# Nanobody variants against a DprA winged helix domain-containing protein

The target is a DprA winged helix domain-containing protein from Eubacteriales.

Target sequence: MDEELFRHLVFLEKDSGIDMEEFIKLGYFIRCNDTVYRTEKLEEELKEFIEVKKESLFAAIKELGSAKDINKVMELAGIQQFITFSILADELVREGRIVKDKENICLLK

Starting nanobody, numbered sequentially rather than by an antibody scheme: QLQLVESGGGLVQAGGSMRLSCAASRNIDRYLMGWHRQAPGKQRELVAKIFNGVPRYADSVKGRFTISRDNTKNTVYLQMNSLKVEDTAVYYCAARPAFEVEEYWGQGTQVTVSS

The two are predicted to dock like this:
């Protein structure tokens, strides 16, 4: 799973450039009796992508001391899209490893 | 079970502005929030959506409409400027958890643009 595919999976919309039939071809969803279900493949690939990139983000924040310069943090973490940064930062906040200040700047906890 | 309540609709003259609000019963941080509209005799269509501060718009409303959200109030807004008669519709708030197919819908609010 790459970052562009991850973005398309966040939105799951016709206007995202990949439709549901393409996601079914990739093995991320299965259609049964007109109902669409997530597959174990999707769950595993989402988990792995999030875990790997989240640790890269945390390491970047740790090295720079904060996420005050978002562009530098993203570059160091190998993250190209703000939506990816935003999702991963929220995961780190939920885990109690970083906090957001009054200006939503991510800081080490 | 997420509940959504729209407000702010009404009658407005063409060229005017209006702001819609959608109040959620729970925290909306992990939700793709959106506005859809349905004109009489037409299918419901996407107007705008937002996830983690990243907005997307239908071509017909780009530059005129702005979606935003206030997570401290669990509320999503649609600022509509330069309104046209063809913007007349029932506007629905929608929410979908990230990576899920299930959506939650509000009951809708009527927007009427008169010439």
């Amino acid at each position: 799973m790459d970052e562009e595919l991850f973005r398309h999976l966040v939105f799951l919309e016709k206007d995202s450039g990949i439709d549901m039939e393409e996601f079914i071809k990739l093995g991320y969803f299965i259609r049964c009796n007109d109902t669409v279900y997530r597959t174990e493949k999707l769950e595993e690939e989402l988990k792995e992508f999030i875990e790997v990139k989240k640790e890269s983000l945390f390491a970047a924040i740790k090295e720079l001391g904060s996420a005050k310069d978002i562009n530098k943090v993203m570059e160091l973490a190998g993250i190209q899209q703000f939506i990816t940064f935003s999702i991963l930062a929220d995961e780190l906040v939920r885990e109690g490893r970083i906090v957001k200040d009054k200006e939503n700047i991510c800081l080490l906890k | 079970q997420l509940q959504l309540v729209e407000s702010g609709g009404g009658l407005v003259q063409a060229g005017g502005s209006m702001r819609l609000s959608c109040a959620a019963s729970r925290n909306i941080d992990r939700y793709l929030m959106g506005w859809h509209r349905q004109a009489p005799g037409k299918q419901r269509e996407l107007v705008a959506k937002i996830f983690n501060g990243v907005p997307r718009y239908a071509d017909s409303v780009k530059g005129r409409f702005t979606i935003s959200r206030d997570n401290t109030k669990n509320t999503v807004y649609l600022q509509m400027n330069s309104l046209k008669v063809e913007d007349t519709a029932v506007y629905y708030c929608a929410a979908r958890p990230a990576f899920e197919v299930e959506e939650y819908w509000g009951q809708g609010t009527q927007v009427t643009v008169s010439s």

Every structure and every effect on binding described here comes from computation, and none has been measured.

## 1. Asn52His

Asn52, in the nanobody's CDR2, lies against target Ser86 and hydrogen-bonds to its backbone and side chain, as well as to Asp90. Histidine is predicted to be beneficial, and this mutant becomes the parent. His52 keeps a hydrogen bond to Ser86 and rests against Ile83, Ser86, Ile87 and Asp90. The ring probably suits this partly polar, partly hydrophobic helix face because it covers more surface while still hydrogen-bonding.

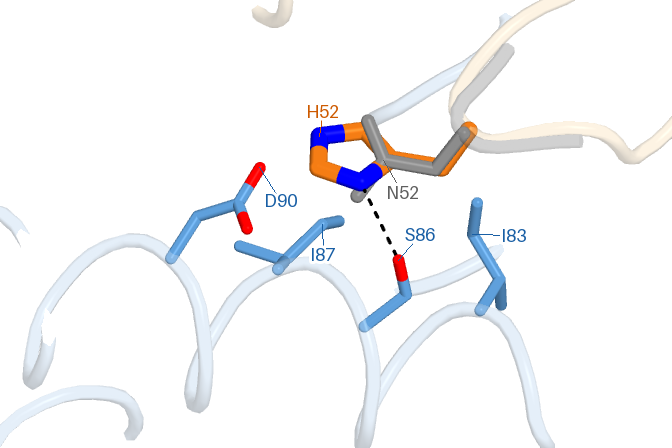
Asn52His, with the old side chain in gray, the new one in orange, and target Ile83, Ser86, Ile87 and Asp90 in blue. These views use one predicted model apiece and draw its polar contacts as dashes; some don't hold up in repeat predictions, and the text doesn't count them.

## 2. Ala98Leu

Ala98 in CDR3 only grazes target Val10. The mutation is predicted to be neutral, and the parent is retained. Leucine makes fuller contact with Val10, but binder His52 loses touch with target Ile87, so gain and loss may cancel.

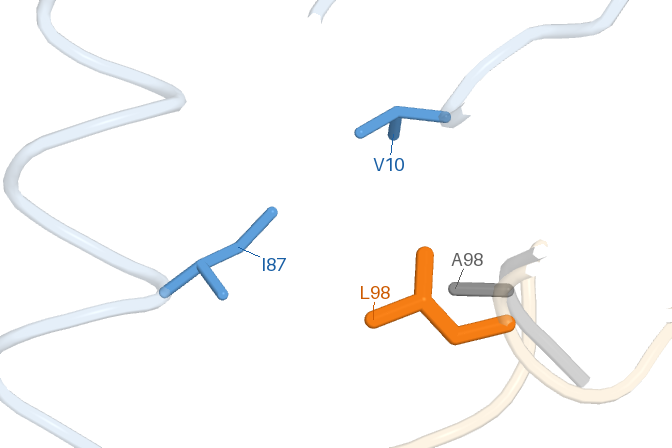
Ala98Leu beside target Val10 and Ile87.

## 3. His52Ile + Glu100Ser

Binder His52 hydrogen-bonds to target Ser86 and covers its helical neighbors, while Glu100 in CDR3 forms a salt bridge with target Arg38. The double mutant is computed to be highly unfavorable. It has no reliably modelled pose, so its contacts cannot be read. Losing a hydrogen-bonding ring and a charge pair together is a plausible cause, though the blame cannot be divided.

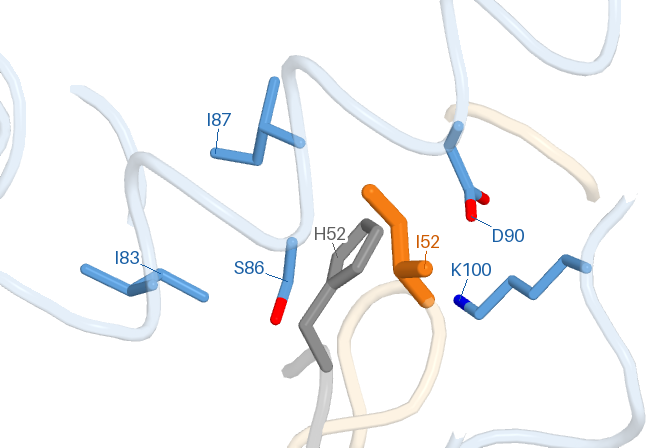
His52Ile with target Ile83, Ser86, Ile87, Asp90 and Lys100.

## 4. Phe99Pro

Phe99 in CDR3 sits on a hydrophobic patch formed by the target's helical residues Phe6, Leu9, Val10 and Leu46. With proline, the modelled interaction gets much weaker, and the nanobody cannot be placed with confidence. Proline offers far less nonpolar surface and also restricts the backbone, so it may both vacate the patch and distort the loop.

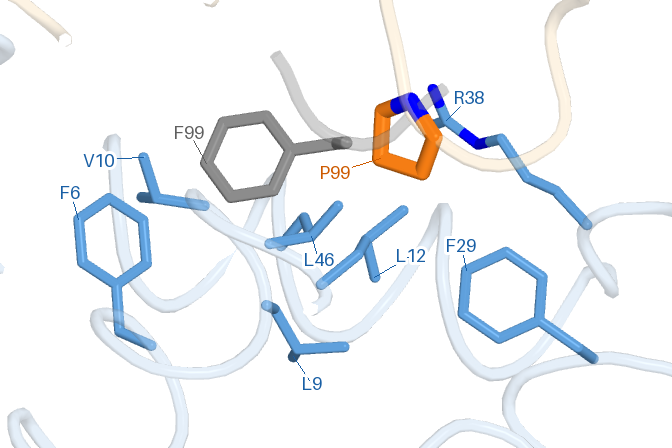
Phe99Pro laid onto the parent's pose, with target Phe6, Leu9, Val10, Leu12, Phe29, Arg38 and Leu46.

## 5. Leu32Val

Leu32 in CDR1 leans on target Phe11. Valine comes out ahead in the prediction and joins His52 in the new parent. Although smaller, it touches both Val10 and Phe11. A compact side chain may let this target helix settle more closely against the nanobody.

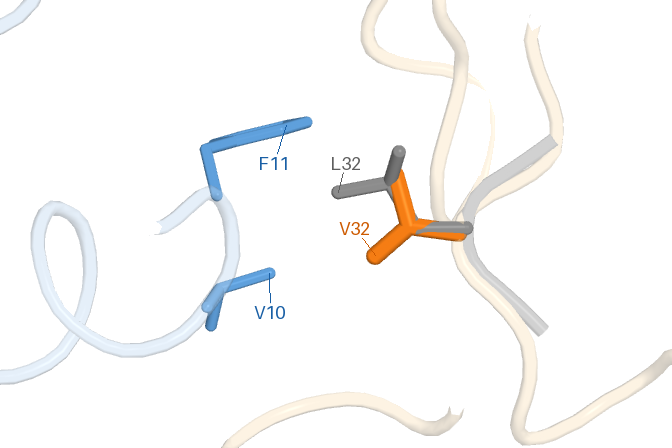
Leu32Val beside target Val10 and Phe11.

## 6. Phe51Leu

Phe51 in CDR2 bridges target Val10, Phe11 and Ile87. Leucine is predicted to be deleterious and is not kept. It retains Phe11 and picks up Ile83, but gives up Val10 and Ile87. The broad phenyl ring seems better shaped to span these hydrophobic helix surfaces.

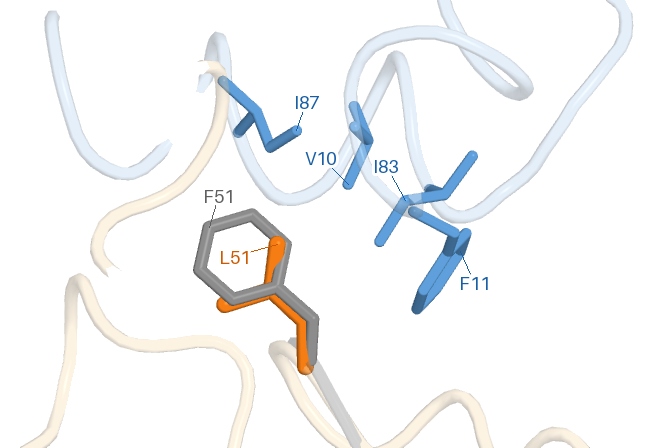
Phe51Leu among target Val10, Phe11, Ile83 and Ile87.

## 7. Gly53Glu + Ala98Leu

Gly53 in CDR2 has no consistent contact with the target, and binder Ala98 just brushes target Val10. The modelled interaction gets stronger, and both mutations pass into the parent.

Leu98 now lies against target Val10 and Ile87, while Glu53 only skims Phe82. Binder Val54 gains contact with target Phe82, and binder Arg56 with target Glu13, although His52 parts from target Ile87. The added hydrophobic contact may help, but Ala98Leu alone is neutral in an earlier parent and Gly53Glu is untested alone, so neither can be given the credit.

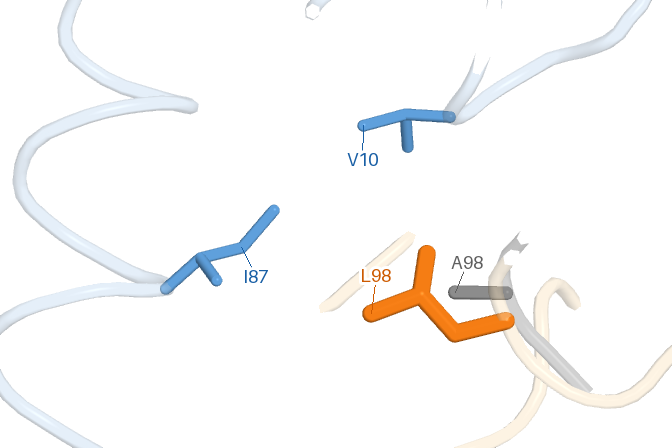
Ala98Leu in the double mutant, with target Val10 and Ile87.

## 8. Val32Tyr

Binder Val32 touches target Val10 and Phe11. Tyrosine comes out far behind in the prediction. It contacts only Phe11, and its neighbors suffer too: binder Lys49 and Phe51 both lose contact with Phe11, and the hydrogen bond from Lys49 to that residue's backbone disappears. The bulky ring probably wedges apart a closely fitted region.

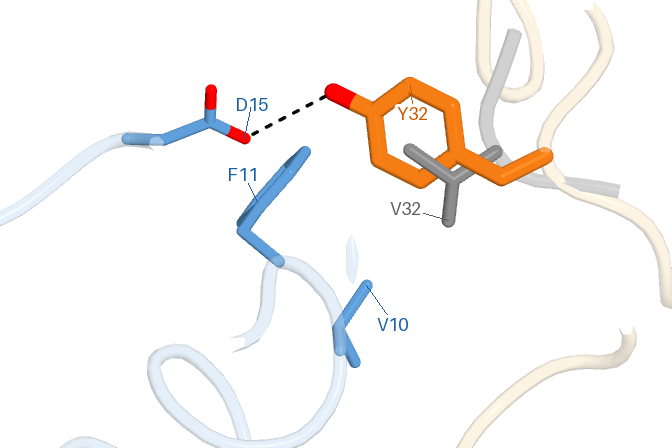
Val32Tyr with target Val10, Phe11 and Asp15.

## 9. Arg30Tyr + Val32Phe

Arg30 in CDR1 forms a salt bridge with target Glu91 and lies against the like-charged Arg94, while binder Val32 meets target Val10 and Phe11. The pair is predicted to be strongly deleterious, and no trustworthy pose emerges. Crowding at position 32 would agree with the Val32Tyr result, but the loss of the salt bridge may also contribute.

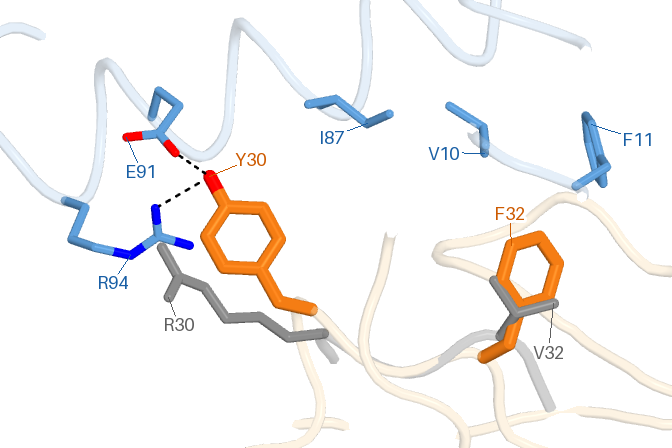
Arg30Tyr + Val32Phe with target Val10, Phe11, Ile87, Glu91 and Arg94.

## 10. Arg30Trp

Here binder Arg30, the neighbor of target Glu91 and Arg94, is changed alone. Tryptophan is computed to be unfavorable, so arginine stays. The indole spreads over target Ile87, Asp90, Glu91 and Arg94. Elsewhere in the binder, His52 regains target Ile87, Asp29 is no longer near the like-charged target Asp90, and Val54 loses target Phe82. Wider contact and fewer like-charge neighbors apparently fail to repay the losses, among which the Glu91 salt bridge is probably important.

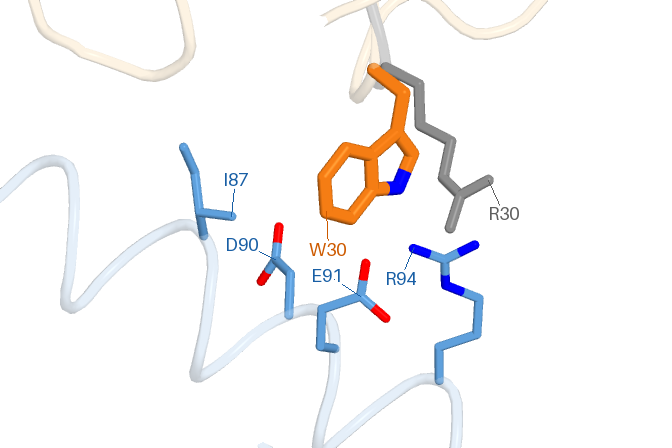
Arg30Trp against target Ile87, Asp90, Glu91 and Arg94.

## 11. Lys49Glu + Phe51Trp

Lys49 in CDR2 forms a salt bridge with target Glu13 and a hydrogen bond to the Phe11 backbone. Binder Phe51 nestles among target Val10, Phe11, Ile83 and Ile87. With both replaced, the modelled interaction gets far weaker.

The nanobody also adopts a different pose. Glu49 touches target Phe82, while Trp51 meets Phe82, Phe85, Ser86, Ala89, Lys100 and Ile105 and hydrogen-bonds to Asp90. Repulsion from Glu13, an oversized ring, or both may dislodge the original arrangement. Extensive contacts at one residue need not mean a better interface.

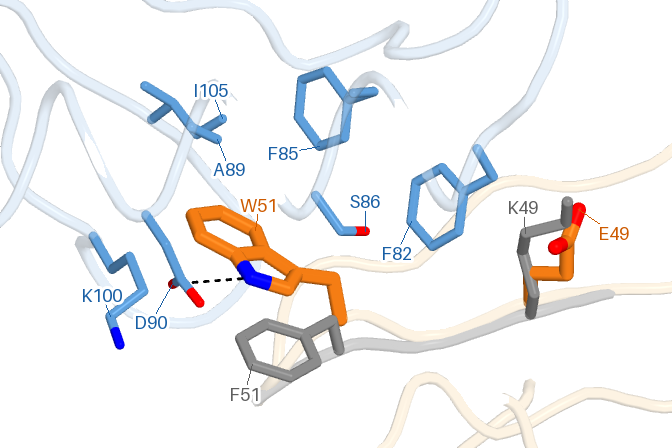
Lys49Glu + Phe51Trp, with the parent laid onto the new pose, beside target Phe82, Phe85, Ser86, Ala89, Asp90, Lys100 and Ile105.

## 12. Phe51Ile + Phe99Leu

Binder Phe51 covers target Val10, Phe11, Ile83 and Ile87, and binder Phe99 covers Phe6, Leu9, Val10 and Leu46. This mutant falls far behind the parent in the prediction.

Leu99 keeps the same partners and adds a hydrogen bond from its backbone to target Arg38, whereas Ile51 holds only Phe11. Binder Val32 loses target Phe11 and binder Arg56 loses its close fit against Glu13, though His52 regains Ile87. The contacts suggest trouble at position 51, as with Phe51Leu, but a cost from Leu99 cannot be excluded.

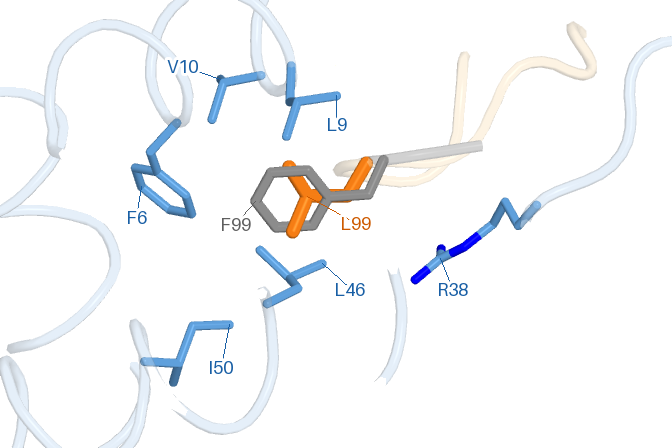
Phe99Leu with target Phe6, Leu9, Val10, Arg38, Leu46 and Ile50.

## 13. Arg56Lys

Arg56 in CDR2 touches target Phe11, forms salt bridges with Glu13 and Asp15, and lies near the like-charged Arg7. Lysine is predicted to be neutral, leaving the parent unchanged. It preserves this arrangement except for the Asp15 salt bridge, which therefore seems to contribute little.

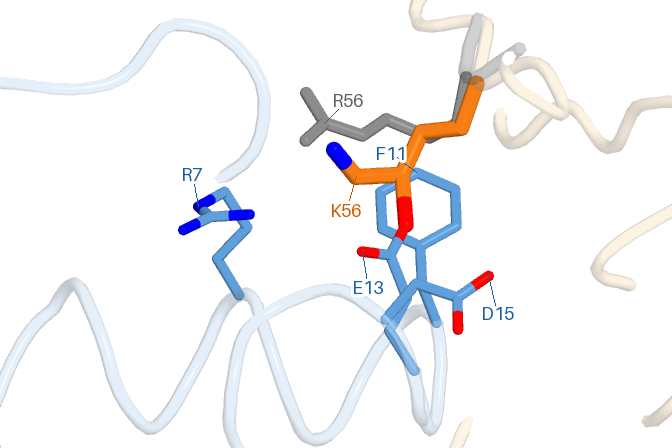
Arg56Lys with target Arg7, Phe11, Glu13 and Asp15.

## 14. Val54Thr

Val54 in CDR2 rests against target Phe11, Phe82 and Ile83. Threonine comes out about level in the prediction and is not carried forward. It keeps Phe11 and Ile83 but loses Phe82. Its branched shape resembles valine's, which probably preserves enough of the fit despite the polar hydroxyl.

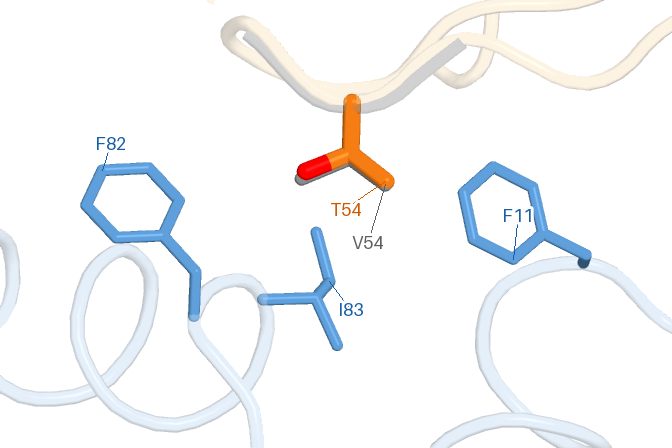
Val54Thr beside target Phe11, Phe82 and Ile83.

## 15. Glu100Gln

Binder Glu100 pairs its charge with Arg38 on a target strand. With glutamine, the modelled interaction is essentially unchanged, and the parent stands. Gln100 still lies against Arg38 and hydrogen-bonds to it, suggesting that a neutral polar partner can substitute for the salt bridge.

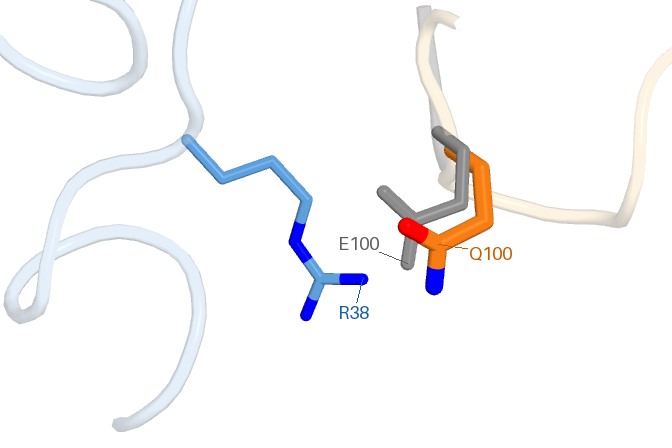
Glu100Gln beside target Arg38.

## 16. Arg56Glu

Binder Arg56 lies on target Phe11, between the acidic Glu13 and Asp15 and the basic Arg7. Reversing its charge is predicted to be neutral, and arginine is kept. Glu56 still touches Phe11 and now forms a salt bridge with Arg7, while giving up the former bridges and sitting near the like-charged Asp15. This mixed surface seems to offer either charge a similar balance of attraction and repulsion.

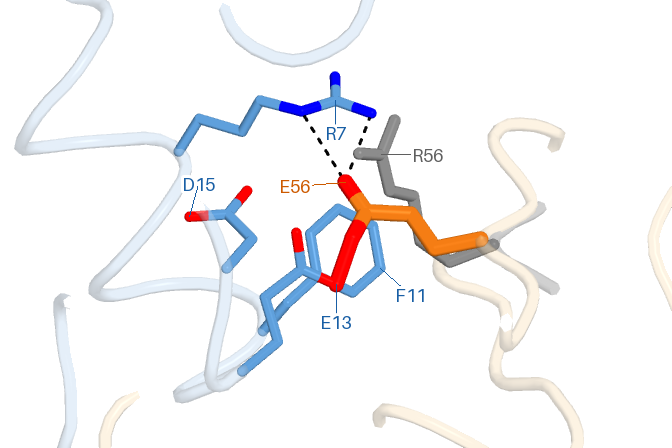
Arg56Glu with target Arg7, Phe11, Glu13 and Asp15.

## The final design and what the predictions favor

The best design is mutant 7, which carries Leu32Val + Asn52His + Gly53Glu + Ala98Leu. It comes out far ahead of the starting nanobody in the prediction, and its interface is modelled with moderate confidence.

Final sequence: QLQLVESGGGLVQAGGSMRLSCAASRNIDRYVMGWHRQAPGKQRELVAKIFHEVPRYADSVKGRFTISRDNTKNTVYLQMNSLKVEDTAVYYCAARPLFEVEEYWGQGTQVTVSS

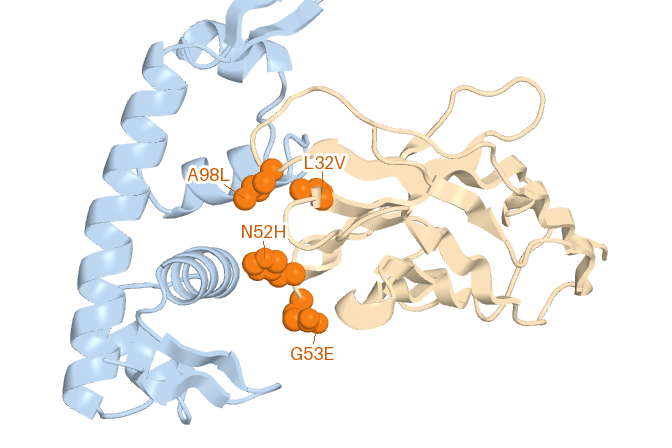
The whole final complex, with the target in pale blue, the nanobody in pale orange, and side chains that differ from the start as orange spheres.

The predictions favor a binder that closely covers the target's hydrophobic helix surfaces around Val10, Phe11, Ile83 and Ile87. That means phenylalanine at binder position 51 and a compact nonpolar residue such as valine at 32. Position 99 appears to need a substantial hydrophobic side chain for the patch around target Phe6, Leu9 and Leu46. At binder position 52, histidine combines surface coverage with a hydrogen bond to target Ser86. Binder Glu53 and Leu98 are favored as a pair.

Around this core, the predictions support keeping binder Arg30 opposite target Glu91 and, less certainly, binder Lys49 opposite target Glu13. Binder Arg96 hydrogen-bonds to the backbone of target Val10 and Phe11, but its importance is untested. Other binder positions are more permissive: 54 accepts threonine, 56 either charge, and 100 glutamine.

The changes to avoid in the binder, according to the predictions, are an aromatic ring at 32, a smaller aliphatic residue at 51, tryptophan at 30 and proline at 99, along with the combinations His52Ile + Glu100Ser and Lys49Glu + Phe51Trp.